# Reshaping a minibinder against a 4'-phosphopantetheinyl transferase domain

Our target is a 4'-phosphopantetheinyl transferase domain-containing protein from Cyanophyceae.

Target sequence: MIVLEHEQITGVKGIGIDITSILKIARLIDRCDCLRQRPLGDRETLNSLFTANEIDYCQSTSNPYQFYALCFATKEAVGKALGTGLAGIDWNEIEANITHEKLTIHLHGKARIQAKKCGVQDWSATWWHWDNHIFVHVLAH

Starting binder: QLEEELKEFADKFAKIIIRVAKKGSKEVIYEVLRELYKSIMENNHDDKRINDAVVKMYEIVVDKVIKELQ

The two are predicted to dock like this:
Amino acid sequence: MIVLEHEQITGVKGIGIDITSILKIARLIDRCDCLRQRPLGDRETLNSLFTANEIDYCQSTSNPYQFYALCFATKEAVGKALGTGLAGIDWNEIEANITHEKLTIHLHGKARIQAKKCGVQDWSATWWHWDNHIFVHVLAH
Amino acid sequence: QLEEELKEFADKFAKIIIRVAKKGSKEVIYEVLRELYKSIMENNHDDKRINDAVVKMYEIVVDKVIKELQ
């Protein structure tokens, strides 16, 4: 009797997508962002969701809500690709970097540890804007 | 216009899938496509137009990946 247990040697460890409304994110950011001259922004909440690099990038663009939505959707998509959602991972441990509209992903802390346990060596991502929504697809490999 | 944007996005994503999975077997590529389908179905959106766009994007991705396998 032979028991076959395949160690799956695969270049792909997971796939995630997310679709996020820019308007829904705009409302979230407006509640949190004292930089838009609200009397008392909740910057601590903003920093719990986004890294300083993400915030700096979004605030430097003419379309901050769009890029906040892109960062948010990226975090959701990464959680789905890992198969855990964001359980045991802080939101700001998943960092979207946008350079000339190219999306790259950097993981920190517990998120990096979880990805390593899943055998993830790298991330590929694409994103798309349509009808006030951001679509993100990520590939863990 | 929408059709063209969907195709451009799907082309970029298909190229990423093919590049990464090309070092595996055909079975790896089929698993990737199945996981993409699951991810799409879990991402159900209230707006039917959004859901239809995502499904159409998936169809284009699958078509391009399958053609590359041949």

Every structure and every change in binding we discuss is a computational prediction, unconfirmed by experiment.

## The contacts around target I17 and W130

We begin with the binder mutant N43L/V61I, which is predicted to stabilize the complex greatly. N43, on helix 2, lies against target I17, D18 and I19 and hydrogen-bonds to target K80. Leucine gives up that bond but keeps both isoleucines, plausibly better company for a nonpolar side chain. On helix 3, I61 just grazes target H137. We cannot divide the credit, and both substitutions enter the baseline, our best design so far.

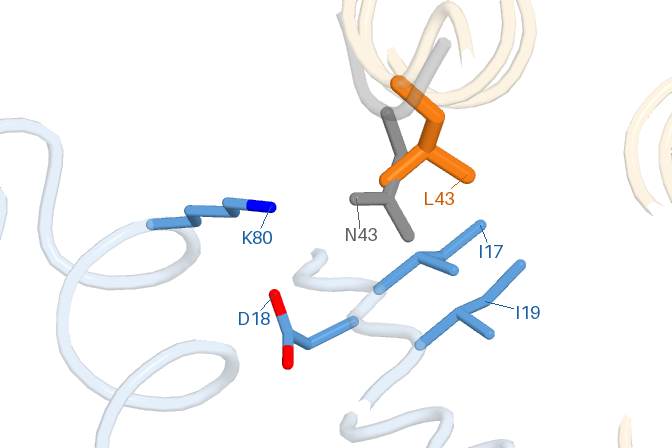
N43L beside target I17, D18, I19 and K80, with the old side chain gray, the new one orange and target residues blue. Only one of the repeated predictions is pictured each time, with dashes for its possible hydrogen bonds; some don't hold up in repeat predictions, and the text doesn't count them.

Adding E31Q/R49K brings a predicted gain. E31 has no stable partner, whereas glutamine, whose amide can donate a hydrogen bond, bonds to the backbone of target V12. K49 preserves the arginine's salt bridge to target D131 and also rests on target W130. Either contact could help, and we carry both substitutions forward.

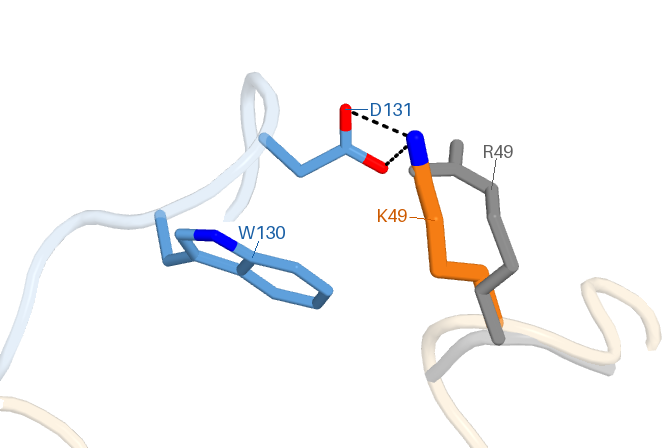
R49K with target W130 and D131.

L2V/L36E ranks higher than that baseline. The smaller valine still reaches target W128 and W130, while position 36 moves from target I15 to I17, presumably using the glutamate's methylene groups. Binder V32 and L33 now meet target I15, and binder Y37 meets target I17, although Q31 loses its hydrogen bond. The benefit may come from this repacking of helix 2. Both substitutions join the baseline.

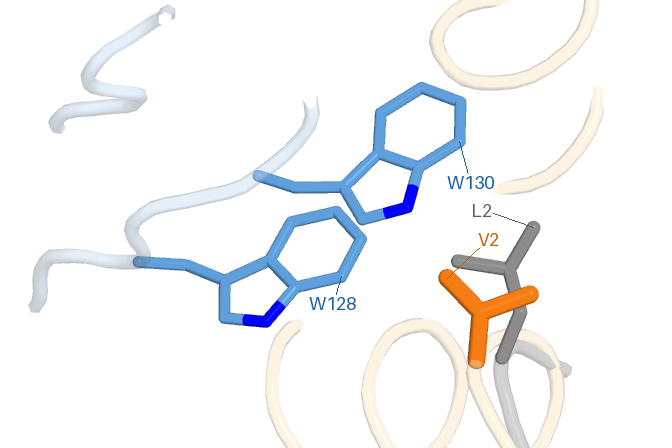
L2V with target W128 and W130.

## Helix 1, from target W128 to L139

With L6N/F9Y we see a large predicted loss. Asparagine replaces leucine's nonpolar contact on target W128 with a hydrogen bond. F9 spans target T126, W127, W128, F135 and H137, but tyrosine retains only the tryptophans. The new bond probably cannot repay the lost packing, so the baseline stands.

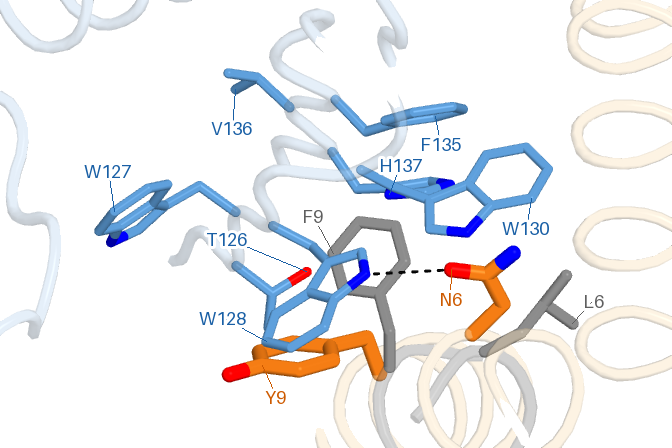
L6N and F9Y among target T126, W127, W128, W130, F135 and H137.

V20A/K22E is predicted to be strongly deleterious, and we leave it behind. V20 sits among target V12, L139 and H141; alanine keeps only L139, though its backbone bonds to that of target G11. In the binder's loop, K22 lies along target Q8, T10 and G11, where glutamate finds no lasting hold. Both substitutions thin the packing here, and either could be responsible.

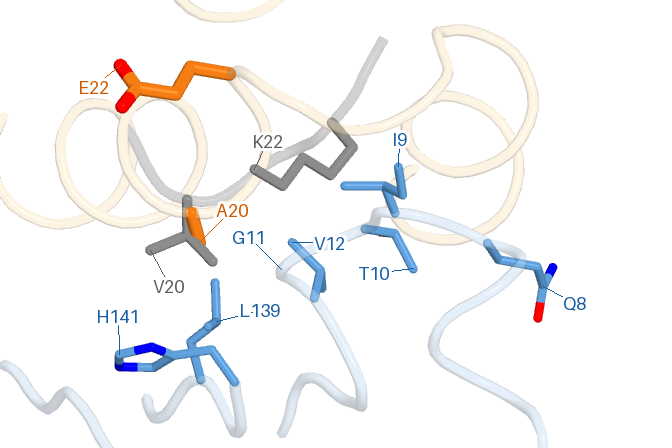
V20A and K22E near target Q8, T10, G11, V12, L139 and H141.

The mutant L6W/K49A ranks far lower than the baseline. W6 reaches both target W128 and W130, but A49 loses the salt bridge to target D131 and only brushes W130. The binder also shifts on the target. The bulky indole may force that movement, or the missing lysine may permit it.

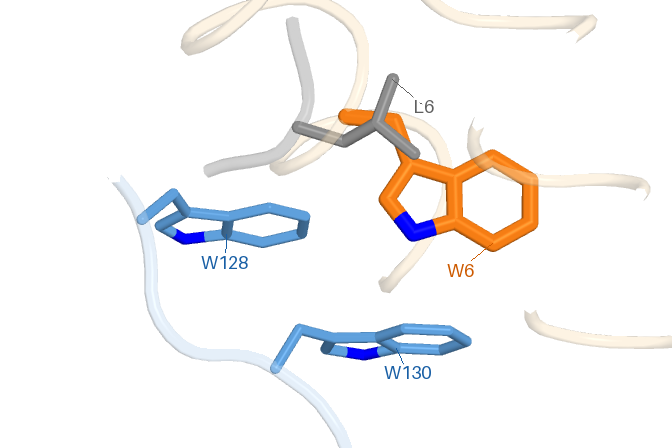
L6W with target W128 and W130.

Pairing F9Y/V20A is predicted to destabilize the complex severely. This time, with the binder repositioned, tyrosine keeps the phenylalanine's partners and adds hydrogen bonds to target T126 and H137, while A20 holds only target H141. Extra hydrogen bonds need not pay, since a buried hydroxyl must first shed water. Both substitutions have now appeared in other unfavorable pairs, but neither has been tested alone.

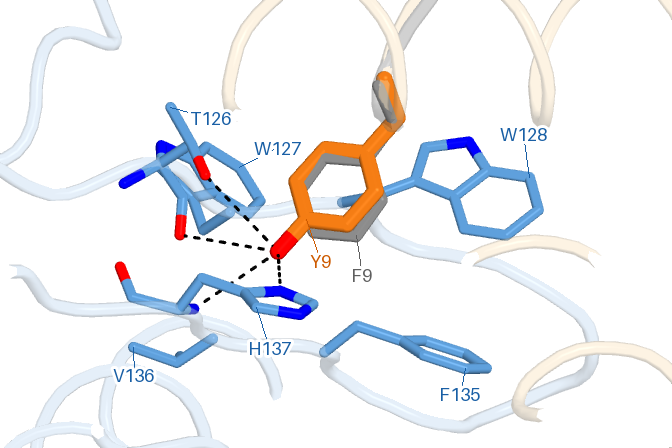
F9Y among target T126, W127, W128, F135, V136 and H137.

For V20I/I61V, the predicted loss is large. Isoleucine keeps all of the valine's partners at position 20 and adds target G11, and position 61 still skims target H137. These local contacts do not explain the result. Elsewhere, binder I16 lets go of target S124 and L139, so the cost may lie in how helix 1 sits. We keep the baseline.

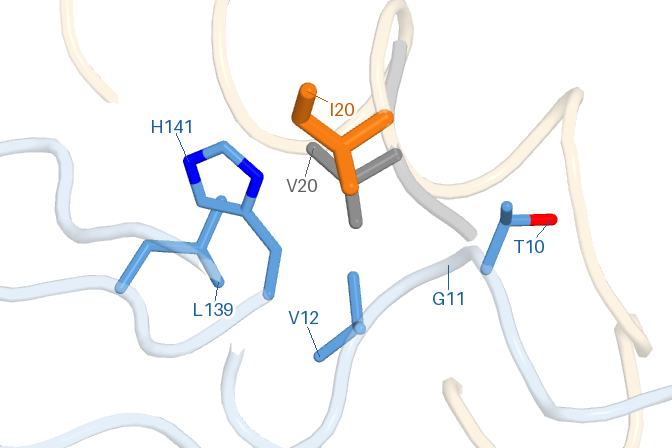
V20I near target T10, G11, V12, L139 and H141.

## Helices 2 and 3 over the target's strands

I50Q/M57L ranks far lower, and no reliable placement of the binder emerges. In the baseline, I50 nestles among target I19, W130, H133 and F135, and M57 touches target F135. A polar amide probably suits that largely hydrophobic cluster poorly, although the branched leucine could also contribute.

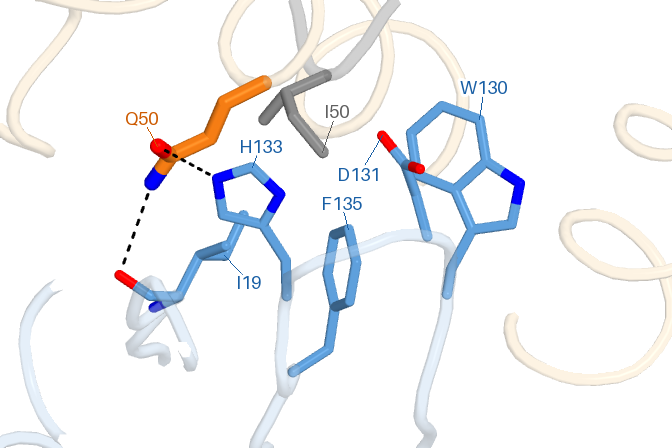
The I50Q site with target I19, W130, D131, H133 and F135.

E36I/I61V is predicted to be highly deleterious. The binder shifts, position 36 trades target I17 for I15, and V61 has no regular contact. Binder F13 also leaves target I15. Notice that the starting leucine at position 36 likewise faces I15, so a more hydrophobic residue here is no guarantee of a better fit.

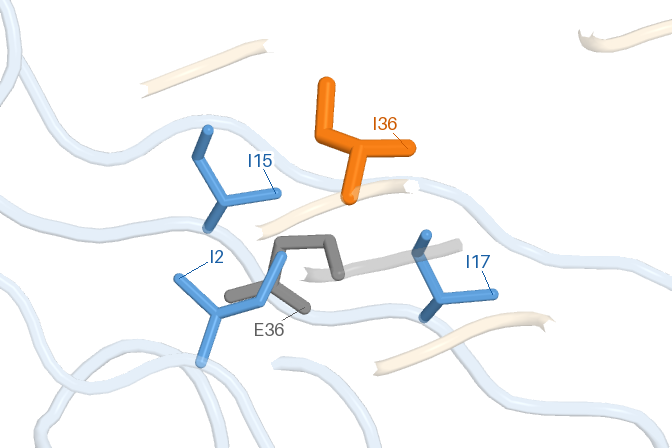
E36I with target I2, I15 and I17, the old binder superimposed on the new pose.

Reversing the charge, in E36R/I61V, also gives a large predicted loss. Arginine too lies on target I15 instead of I17, and V61 again lacks a partner. We might infer that position 36 does better facing I17. Yet every mutant carrying I61V ranks far lower, so I61 may matter despite its slight contact, perhaps by supporting the binder's fold. The baseline retains E36 and I61.

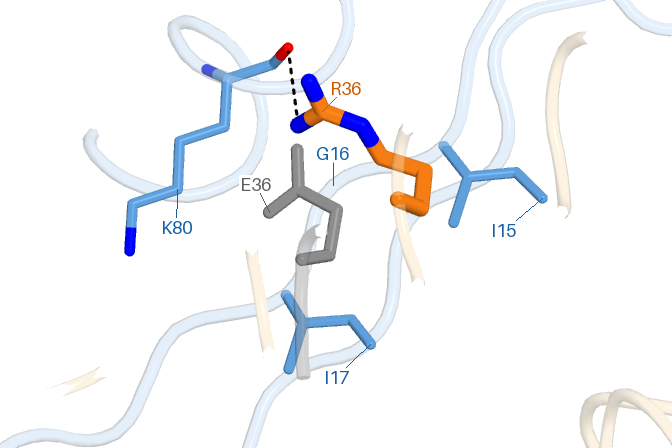
E36R beside target I15, G16, I17 and K80.

## Target H137 and the neighboring tryptophans

F13H/Y37E is predicted to destabilize the complex greatly, leaving no trustworthy bound structure. In the baseline, F13 covers target I15, H137, V138 and L139, while Y37 leans on target I17 and hydrogen-bonds to target H137. A smaller polar ring and a carboxylate probably cannot replace those broad aromatic surfaces.

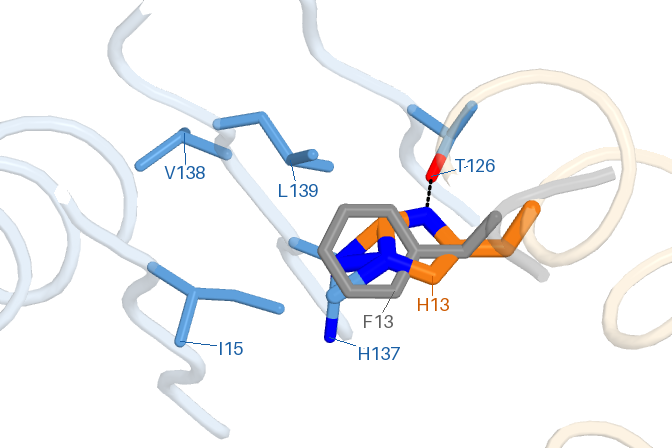
The F13H site with target I15, T126, H137, V138 and L139.

L6A/I17T ranks far below the baseline, and its binding position is uncertain. Binder L6 normally rests on target W128, while binder I17 only grazes target I15 and L139. Alanine offers the tryptophan much less surface, and threonine might weaken helix 1 or the binder's core, but we have no dependable contacts to check either idea.

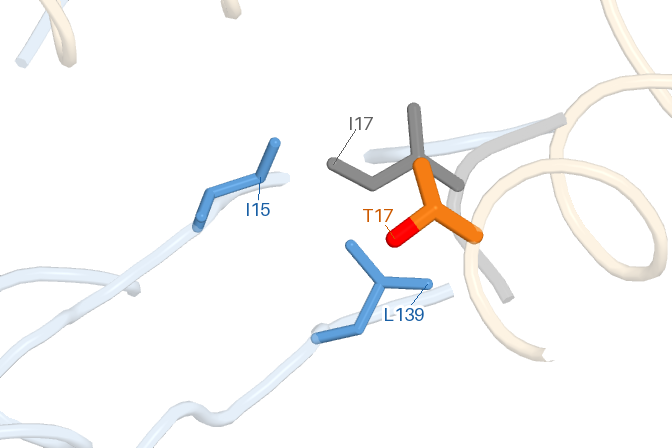
The binder's I17T site with target I15 and L139.

A large predicted loss follows from F9Q/A53Y. Of the phenylalanine's partners, glutamine keeps only target W128. Position 53, which touches target W130 as alanine, now also reaches target F135 and W128, hydrogen-bonding to the latter. Meanwhile the binder moves, and its E5 and L6 leave W128. Tyrosine may be crowding helix 1 out, or the loss of F9 may release it.

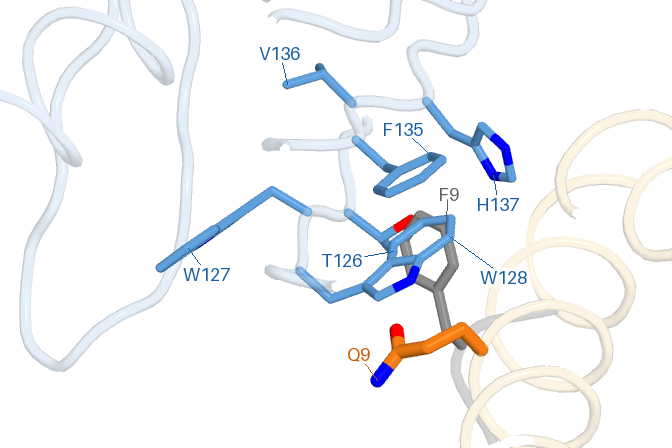
F9Q among target T126, W127, W128, F135, V136 and H137.

I29M/K49I is predicted to be deleterious, though less severely. Methionine turns a glancing contact with target V12 into a firmer one. I49 stays on target W130 but cannot pair with target D131. Together with the K49A mutant, this suggests that the positive charge is useful, although neither isolates it. The baseline is unchanged.

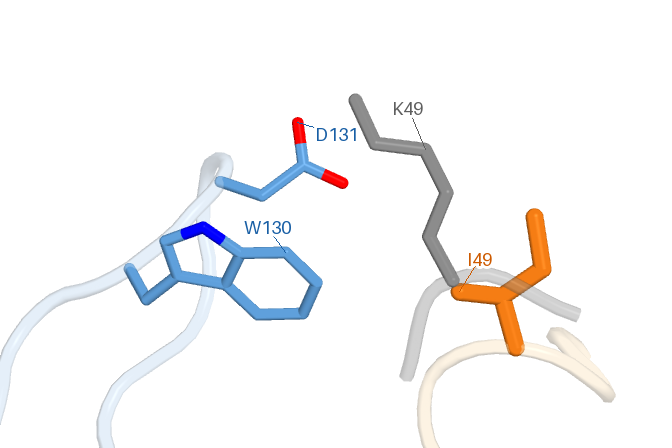
K49I with target W130 and D131.

F13Q/M57L ranks much lower. With the binder displaced, glutamine hydrogen-bonds to target T126 and H137 but abandons target I15, V138 and L139. L57 leaves target F135 and only brushes target I17. Polar bonds again seem a poor exchange for nonpolar packing, though we cannot separate the two substitutions.

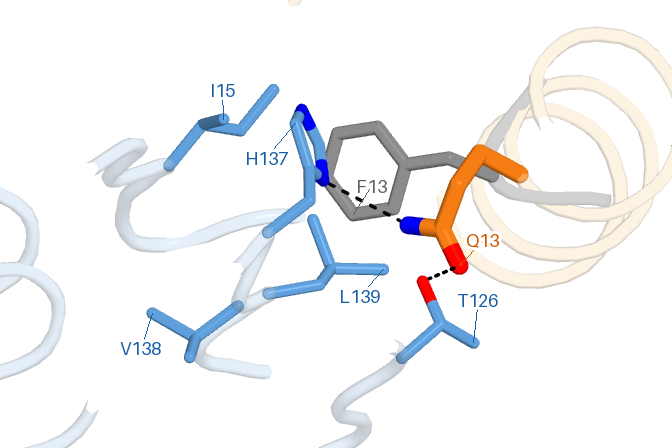
F13Q among target I15, T126, H137, V138 and L139.

## The interface as a whole

The best design combines N43L/V61I, E31Q/R49K and L2V/L36E, and it ranks far higher than the start.

Final binder: QVEEELKEFADKFAKIIIRVAKKGSKEVIYQVLREEYKSIMELNHDDKKINDAVVKMYEIIVDKVIKELQ

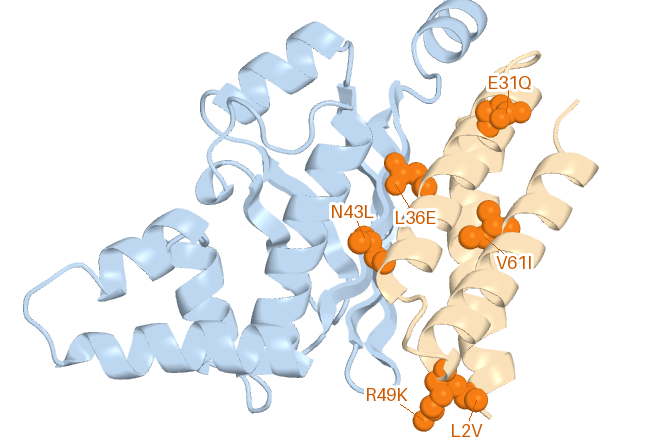
The final complex, with the target pale blue, the binder pale orange and side chains that differ from the start as orange spheres.

So what does this target want? Bearing in mind that every substitution comes with a partner, the predictions favor nonpolar coverage of its strands. On binder helix 1, that means phenylalanines at 9 and 13 around target H137, aliphatic V2 and L6 against target W128, and valine at 20 by target L139. On helix 3, it means hydrophobic I50 and M57 against target F135, with a small A53 beside target W130.

On helix 2, the predictions favor binder E36, Y37 and I40 over target I17. Toward the edges, they favor lysine at 22 along target T10 and G11, and lysine at 49 paired with target D131. Binder L43 and I61 also belong to the preferred combination, although neither makes a substantial contact in the final model.

They argue against polar replacements at binder positions 6, 9, 13 and 50, even when new hydrogen bonds appear. They also disfavor mutants that resize positions 6 or 20, remove the charge at 49, or shorten I61.